Mutational analysis of a minibinder against a SnoaL-like domain-containing protein

The site on this SnoaL-like domain-containing protein posed a mixed chemical problem. Nonpolar helical side chains lay beside loops rich in proline, glycine and threonine, where much of the hydrogen-bonding capacity belongs to the backbone. A binder had to cover the former without stranding the polar groups of the latter. All structures and binding effects here were computed, and no binder was made or assayed.

Target sequence: MTDTQVSAQQSVAERAIAEHIRLVSSGQIDEWIDLFAPDAVLEFPFAPTGVPGAVQGRDALIAHMNNFPKTFDVKFVDLVFHQSTEPTKAIAEFRSTGRAVTTGKPYEQTCISVVYTDAAGRITRYVDYWNPLVAIEALTPGTDGAGADQVAFGS

Starting minibinder, 63 residues: SVEEFLAMSKEEQKQYYLDFFRRYIGPDNDGYSDDERIALAATVLAGFMGPEFAEAADDLLNN

Predicted starting complex, target first:
Amino acid sequence: MTDTQVSAQQSVAERAIAEHIRLVSSGQIDEWIDLFAPDAVLEFPFAPTGVPGAVQGRDALIAHMNNFPKTFDVKFVDLVFHQSTEPTKAIAEFRSTGRAVTTGKPYEQTCISVVYTDAAGRITRYVDYWNPLVAIEALTPGTDGAGADQVAFGS
Amino acid sequence: SVEEFLAMSKEEQKQYYLDFFRRYIGPDNDGYSDDERIALAATVLAGFMGPEFAEAADDLLNN
Repeated sequence: MTDTQVSAQQSVAERAIAEHIRLVSSGQIDEWIDLFAPDAVLEFPFAPTGVPGAVQGRDALIAHMNNFPKTFDVKFVDLVFHQSTEPTKAIAEFRSTGRAVTTGKPYEQTCISVVYTDAAGRITRYVDYWNPLVAIEALTPGTDGAGADQVAFGS
Repeated sequence: SVEEFLAMSKEEQKQYYLDFFRRYIGPDNDGYSDDERIALAATVLAGFMGPEFAEAADDLLNN
């Protein structure tokens, strides 16, 4: 009976994902960092070569979150959880919509998050899947000089 | 890391930017100089990892 009612309520891991995307959108670093266990890791399996594939620990997480809203202005939409047998693991799909702050170009991302928490619901591991080509395109300014004429047909 | 990047020599940083450009931003187009490639790579990398990458490229291109 309680297991059936758990399926009607968010698990601790599902709540952690929902809070993560809410707080990232608002830039609330103080609240955001409290979602994480002290030695938590945030992983980026699709990060481009030359960009770190993970950040770990409180200082690195704070530095990451200080940079993100300076780079991207996004809302997260269409959050869907996939059923998990463990309340401390969650898998979600969602999208982001918005723009890259640095270029003004559109930034439309498709995301999967796989999150692990401790029993208290603090994130121990967050696996953040996103499309690096979409991110690179949004962050790349228009070109000047001779090369701009040769790519202008795509604009 | 940012610290590892900032500890690189200027020639190593230049090559880091050029390698990133070739892999993810280019192919080479007519008229791009290496300075332009470095600037574009630095802009993208600064978005991912912070403004130190733009600042380091500015130092490389002005020295």

In the starting model, Phe48 on binder helix 3 lay against target Pro48, Val51, Trp130, Ala135, Ile136 and Leu139, and the backbone of binder Gly47 hydrogen-bonded to target Asn67 and Thr71. From binder helix 2, Tyr16 bonded to the backbone of target Gly50, while Arg23 and Tyr24 met target Thr49. A script chose the binder mutations, and each variant was built on, and compared with, the running best.

(1) Y24F/V44I/A46Q ranked far lower than the starting design. Binder Tyr24 had contacted target Pro48, Thr49 and Ile136, hydrogen-bonding to both the side chain and backbone of Thr49. On binder helix 3, Val44 had met target Ile136, Leu139 and Thr140, and Ala46 had grazed target Asn67. The variant could not be placed reliably, so loss of the hydroxyl and crowding by larger side chains both remained possible causes.

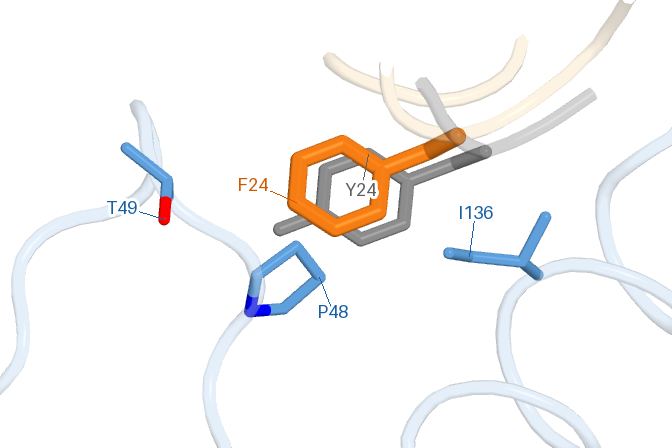
Y24F near target Pro48, Thr49 and Ile136, with the old side chain gray, the new one orange and target residues blue. The close-ups each come from a single predicted structure, whose polar contacts are dashed; only those that persist from model to model count as bonds in the text.

(2) With Y32V/L40F, predicted binding was weaker. Tyr32, in a binder loop, had rested against target Thr143 and hydrogen-bonded to it, whereas valine made no lasting contact. On binder helix 3, Phe40 kept the leucine's contact with target Pro141 and also reached Val151. The added nonpolar contact brought no net benefit, although the two mutations' effects could not be separated.

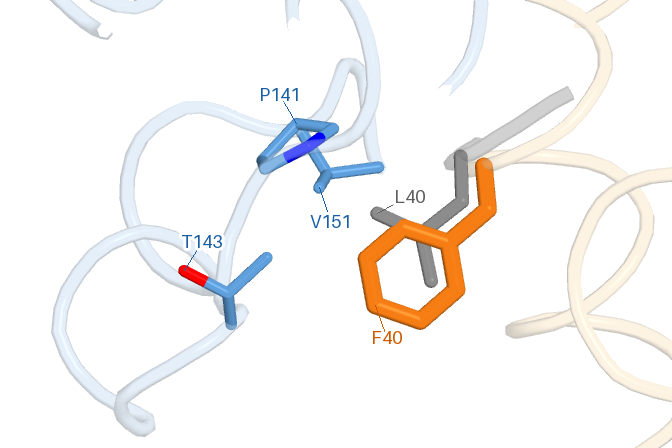
L40F with target Pro141, Thr143 and Val151.

(3) F20Y/Y32R was computed to be highly unfavorable. Phe20, on binder helix 2, had lightly touched target Pro48, Thr49 and Val51, and binder Tyr32 had bonded to target Thr143. No dependable complex emerged. A hydroxyl at position 20 may have been hard to accommodate in those largely nonpolar surroundings, but the arginine could also have been responsible.

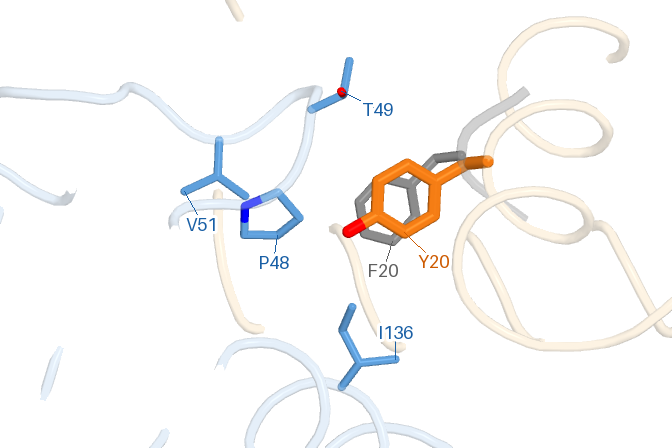
F20Y with target Pro48, Thr49, Val51 and Ile136.

(4) Y32W/A46F was predicted to be very harmful, and the starting design remained the running best. Tryptophan replaced the binder tyrosine that bonded to target Thr143, and a ring was added to the small side chain beside target Asn67. Steric crowding was plausible, but the binding geometry was too uncertain to show it.

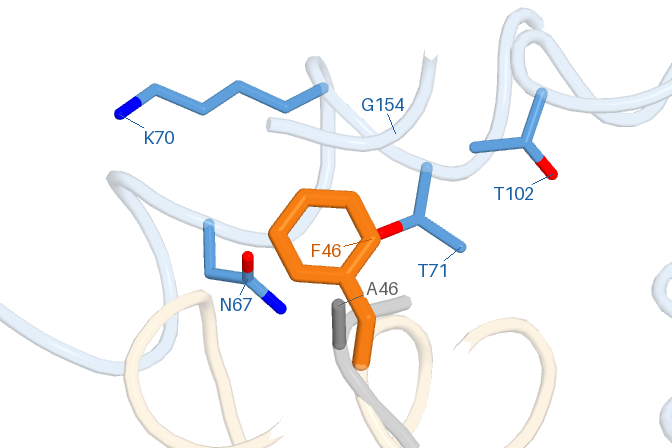
A46F with target Asn67, Lys70, Thr71, Thr102 and Gly154.

(5) S1M/R22S/L40R ranked higher and became the running best. Where binder Leu40 had simply leaned on target Pro141, arginine hydrogen-bonded to the backbone of Pro141 and Gly142. The binder's new N-terminal methionine brushed target Pro52, and position 22 on helix 2 stayed out of contact. A long hydrogen-bond donor suits exposed loop carbonyls and may have contributed, though its effect was not isolated.

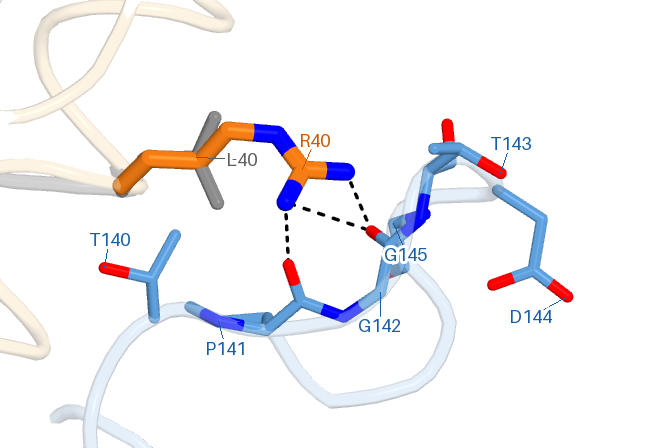
L40R with the target loop from Thr140 to Gly145.

(6) The modelled interface deteriorated with F20H/Y24F/V44I. Binder Phe20, by now against target Pro48 and Ile136, gave way to a histidine that bonded to the backbone of target Gly50, while binder Tyr16 lost its hold on that glycine. Binder Phe24 kept nonpolar contacts but lacked the bonds to target Thr49, and binder Ile44 no longer met target Ile136. These losses apparently outweighed the gains, which included a backbone bond from binder Ala46 to target Asn67.

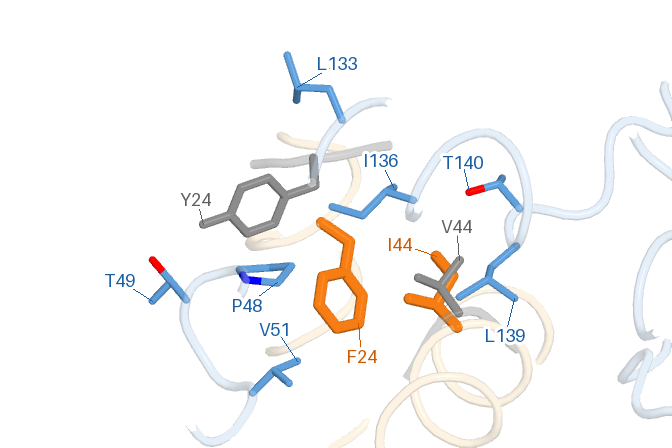
Y24F/V44I with target Pro48, Thr49, Val51, Leu133, Ile136, Leu139 and Thr140.

(7) For A42R/A54L/E55L, predicted binding was much weaker. Binder position 42 on helix 3 and position 55 on helix 4 had no persistent target contact before or after. Leu54 lost the alanine's marginal contact with target Phe153, and binder Met1 gained one with target Gly50. These small changes did not explain so large a decline.

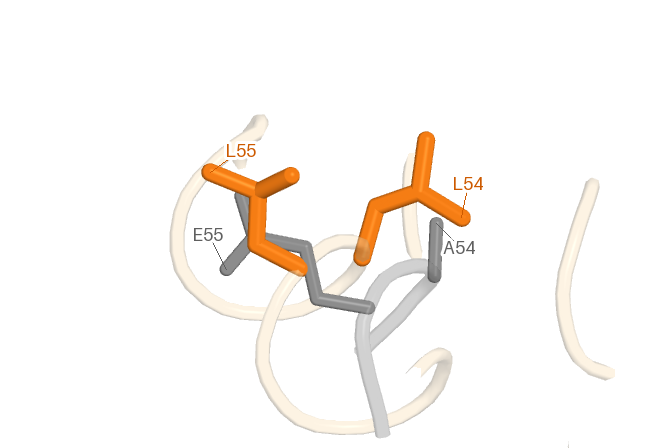
A54L/E55L, with the old binder laid onto the new pose and no target residue close enough to draw.

(8) L45H/F48M ranked far below the running best. Binder Phe48 had occupied the hydrophobic patch around target Val51, Trp130 and Ile136, and nearby binder Leu45 had skimmed target Gly50 and Val51. The variant had no trustworthy placement. Flexible methionine may have covered the patch less fully than an aromatic ring, and polar histidine may have been a poor substitute for leucine.

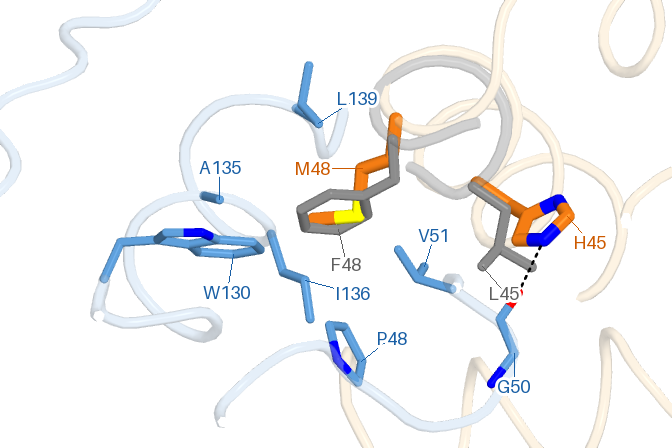
L45H/F48M with target Pro48, Gly50, Val51, Trp130, Ala135, Ile136 and Leu139.

(9) A42T/L45G was computed to be strongly unfavorable. Binder Ala42 had made no stable target contact and Leu45 only glancing ones, yet the variant's position on the target became uncertain. Glycine and beta-branched threonine both favor helices less than the residues they replaced, so destabilization of binder helix 3 was one possible cause.

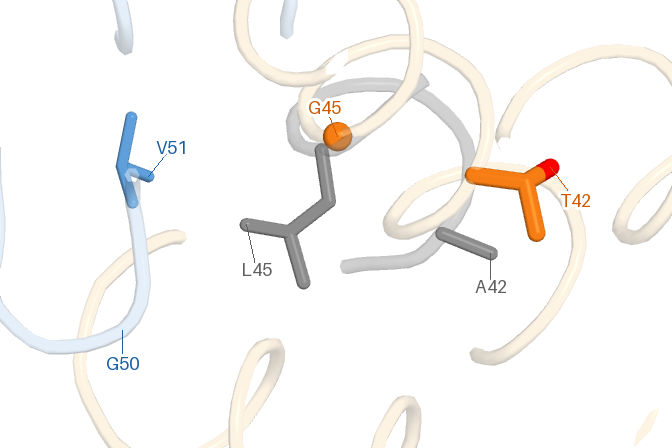
A42T/L45G with target Gly50 and Val51.

(10) With A42F/T43L, the modelled interface deteriorated sharply. Both new side chains on binder helix 3 reached target Phe153, and Leu43 preserved the threonine's contact with target Pro141. Elsewhere, binder Arg23 lost contact with target Thr49. The extra bulk may have shifted how the binder sat, but the contacts alone did not account for the size of the loss.

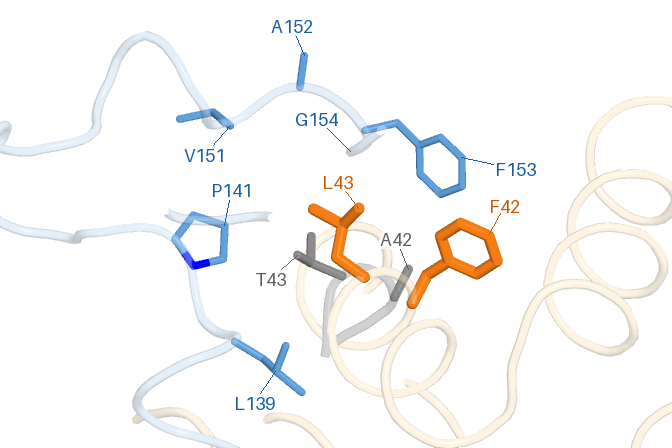
A42F/T43L with target Leu139, Pro141 and Val151 to Gly154.

(11) Y32L/R40I/A54L was predicted to be harmless, ranking about level with the running best, and was not carried forward. Binder Ile40 only grazed target Thr140 and Pro141, giving up the arginine's hydrogen bonds. The two leucines lost what were by then faint contacts with target Thr143 and Phe153. Either the arginine's bonds were worth little or the accompanying mutations offset their loss.

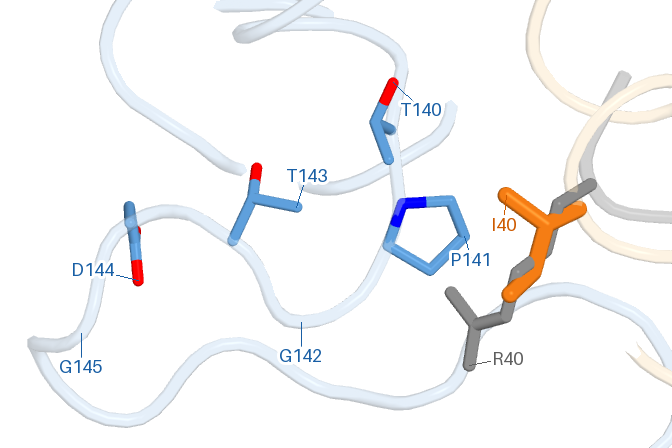
R40I with the target loop from Thr140 to Gly145.

(12) T43A/A54L gave stronger predicted binding, and both mutations joined the running best. Binder Ala43 still lay against target Pro141, while Leu54 lost the slight contact with target Phe153, and binder Arg23 separated from target Thr49. Alanine may have fitted the proline better or stabilized helix 3, but Leu54 could also have helped. Its presence here suggested that it had not by itself caused the decline in variant 7.

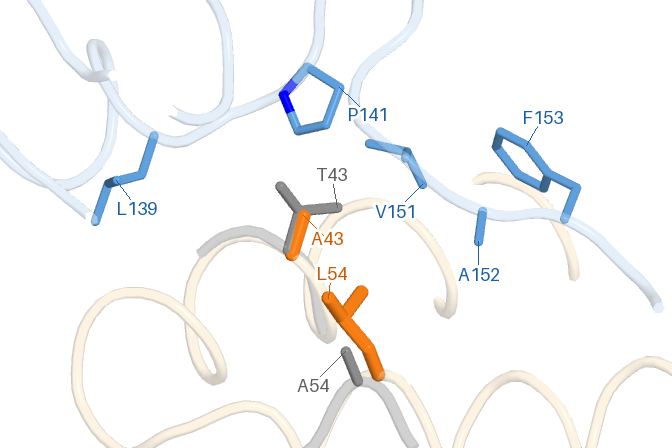
T43A/A54L with target Leu139, Pro141, Val151, Ala152 and Phe153.

(13) Y24H/D35T/M49K ranked far lower than the new running best. Binder Tyr24 had bonded to target Thr49, binder Met49 on helix 3 had covered target Val51 and Pro52, and binder Asp35 had lain outside the interface. The complex could not be modelled with confidence. Histidine may have been too short to reproduce the tyrosine's bonds, and lysine's charge may have suited the nonpolar pair poorly.

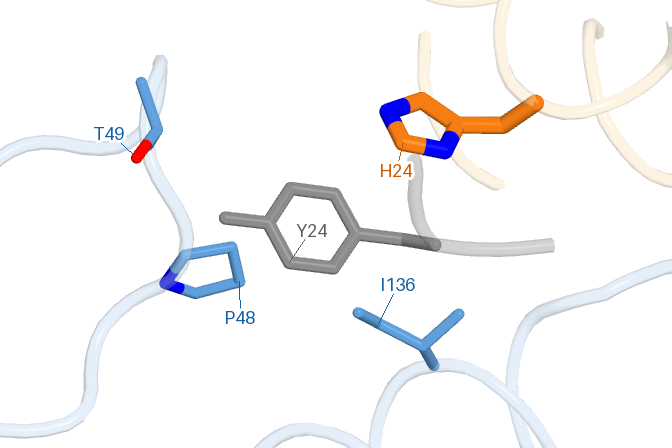
Y24H with target Pro48, Thr49 and Ile136, the variant laid onto the earlier design's pose.

(14) M1L/M49Q was predicted to be harmful. Binder Met1 had by now settled against target Pro52, a contact that leucine did not keep. Binder Gln49 retained target Pro52 but exchanged packing against Val51 for a bond to the Gly50 backbone, and binder Arg40 regained a bond to target Gly142. The added hydrogen bonds seemingly did not repay the lost nonpolar contact.

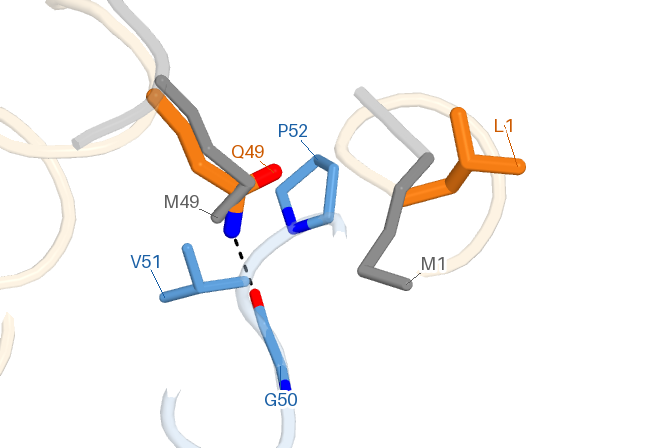
M1L/M49Q with target Gly50, Val51 and Pro52.

(15) After R40F/V44L, predicted binding was far weaker. Binder Arg40 had lain along target Pro141 and bonded to its backbone, and binder Val44 had fitted among target Ile136, Leu139 and Thr140. No reliable arrangement was found for the variant. Phenylalanine could not supply that bond, and leucine may have been too large for the valine's space, consistent with the lower ranks of both variants containing V44I.

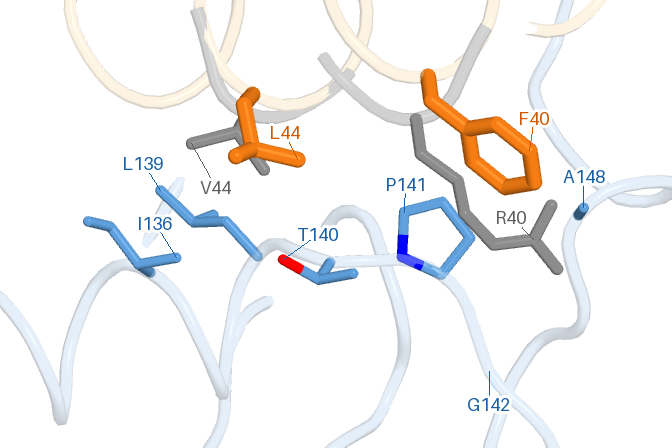
R40F/V44L with target Ile136, Leu139 to Gly142 and Ala148.

(16) The modelled interface improved with F21Y/F53M, and both mutations were kept. Neither binder position 21 on helix 2 nor position 53 on helix 4 held a target contact before or after, although binder Arg23 returned to target Thr49. Direct contacts explained little, and an adjustment of packing within the binder was one possibility.

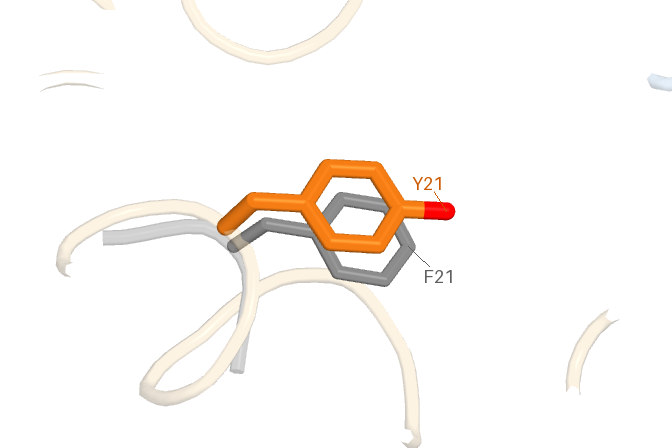
F21Y, with no target residue close enough to draw.

The best design overall was variant 16, which carried S1M/F21Y/R22S/L40R/T43A/F53M/A54L. It ranked far higher than the start, and its interface was predicted with confidence.

Final sequence: MVEEFLAMSKEEQKQYYLDFYSRYIGPDNDGYSDDERIARAAAVLAGFMGPEMLEAADDLLNN

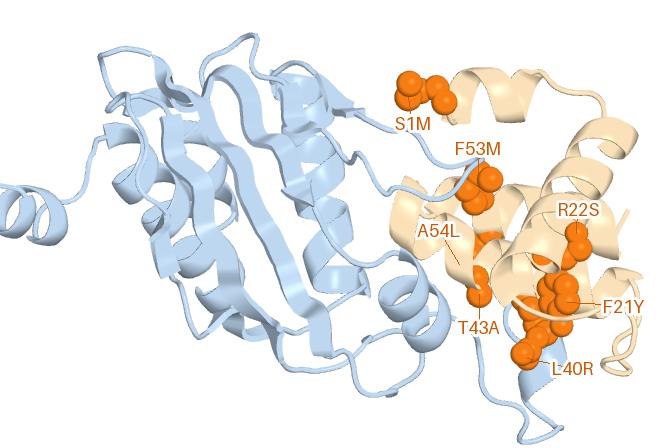
The final complex, with the target pale blue, the binder pale orange and side chains that differ from the start as orange spheres.

Because mutations always came in groups, preferences at single positions remained inferences. The predictions favored a hydrophobic center on the binder: aromatic Phe48 against the patch around target Trp130, compact Val44 beside target Ile136 and Leu139, Phe20 against target Pro48, and nonpolar Met49 over target Val51 and Pro52, with binder Met1 alongside.

Around that center, the favored models placed hydrogen bonds to the target's loops, from binder Tyr24 to Thr49, Tyr16 to Gly50, Asp58 to Gly154 and, less critically, Arg40 to Pro141 and Gly142. Binder Gly47 bonded through its backbone to target Asn67, though like Tyr16 and Asp58 it was never varied. Small side chains were preferred at binder positions 42, 43 and 46. The predictions disfavored variants that added bulk there or at 44, put glycine or histidine at 45, introduced polar groups at 20 or 49, or replaced Tyr24 or Phe48.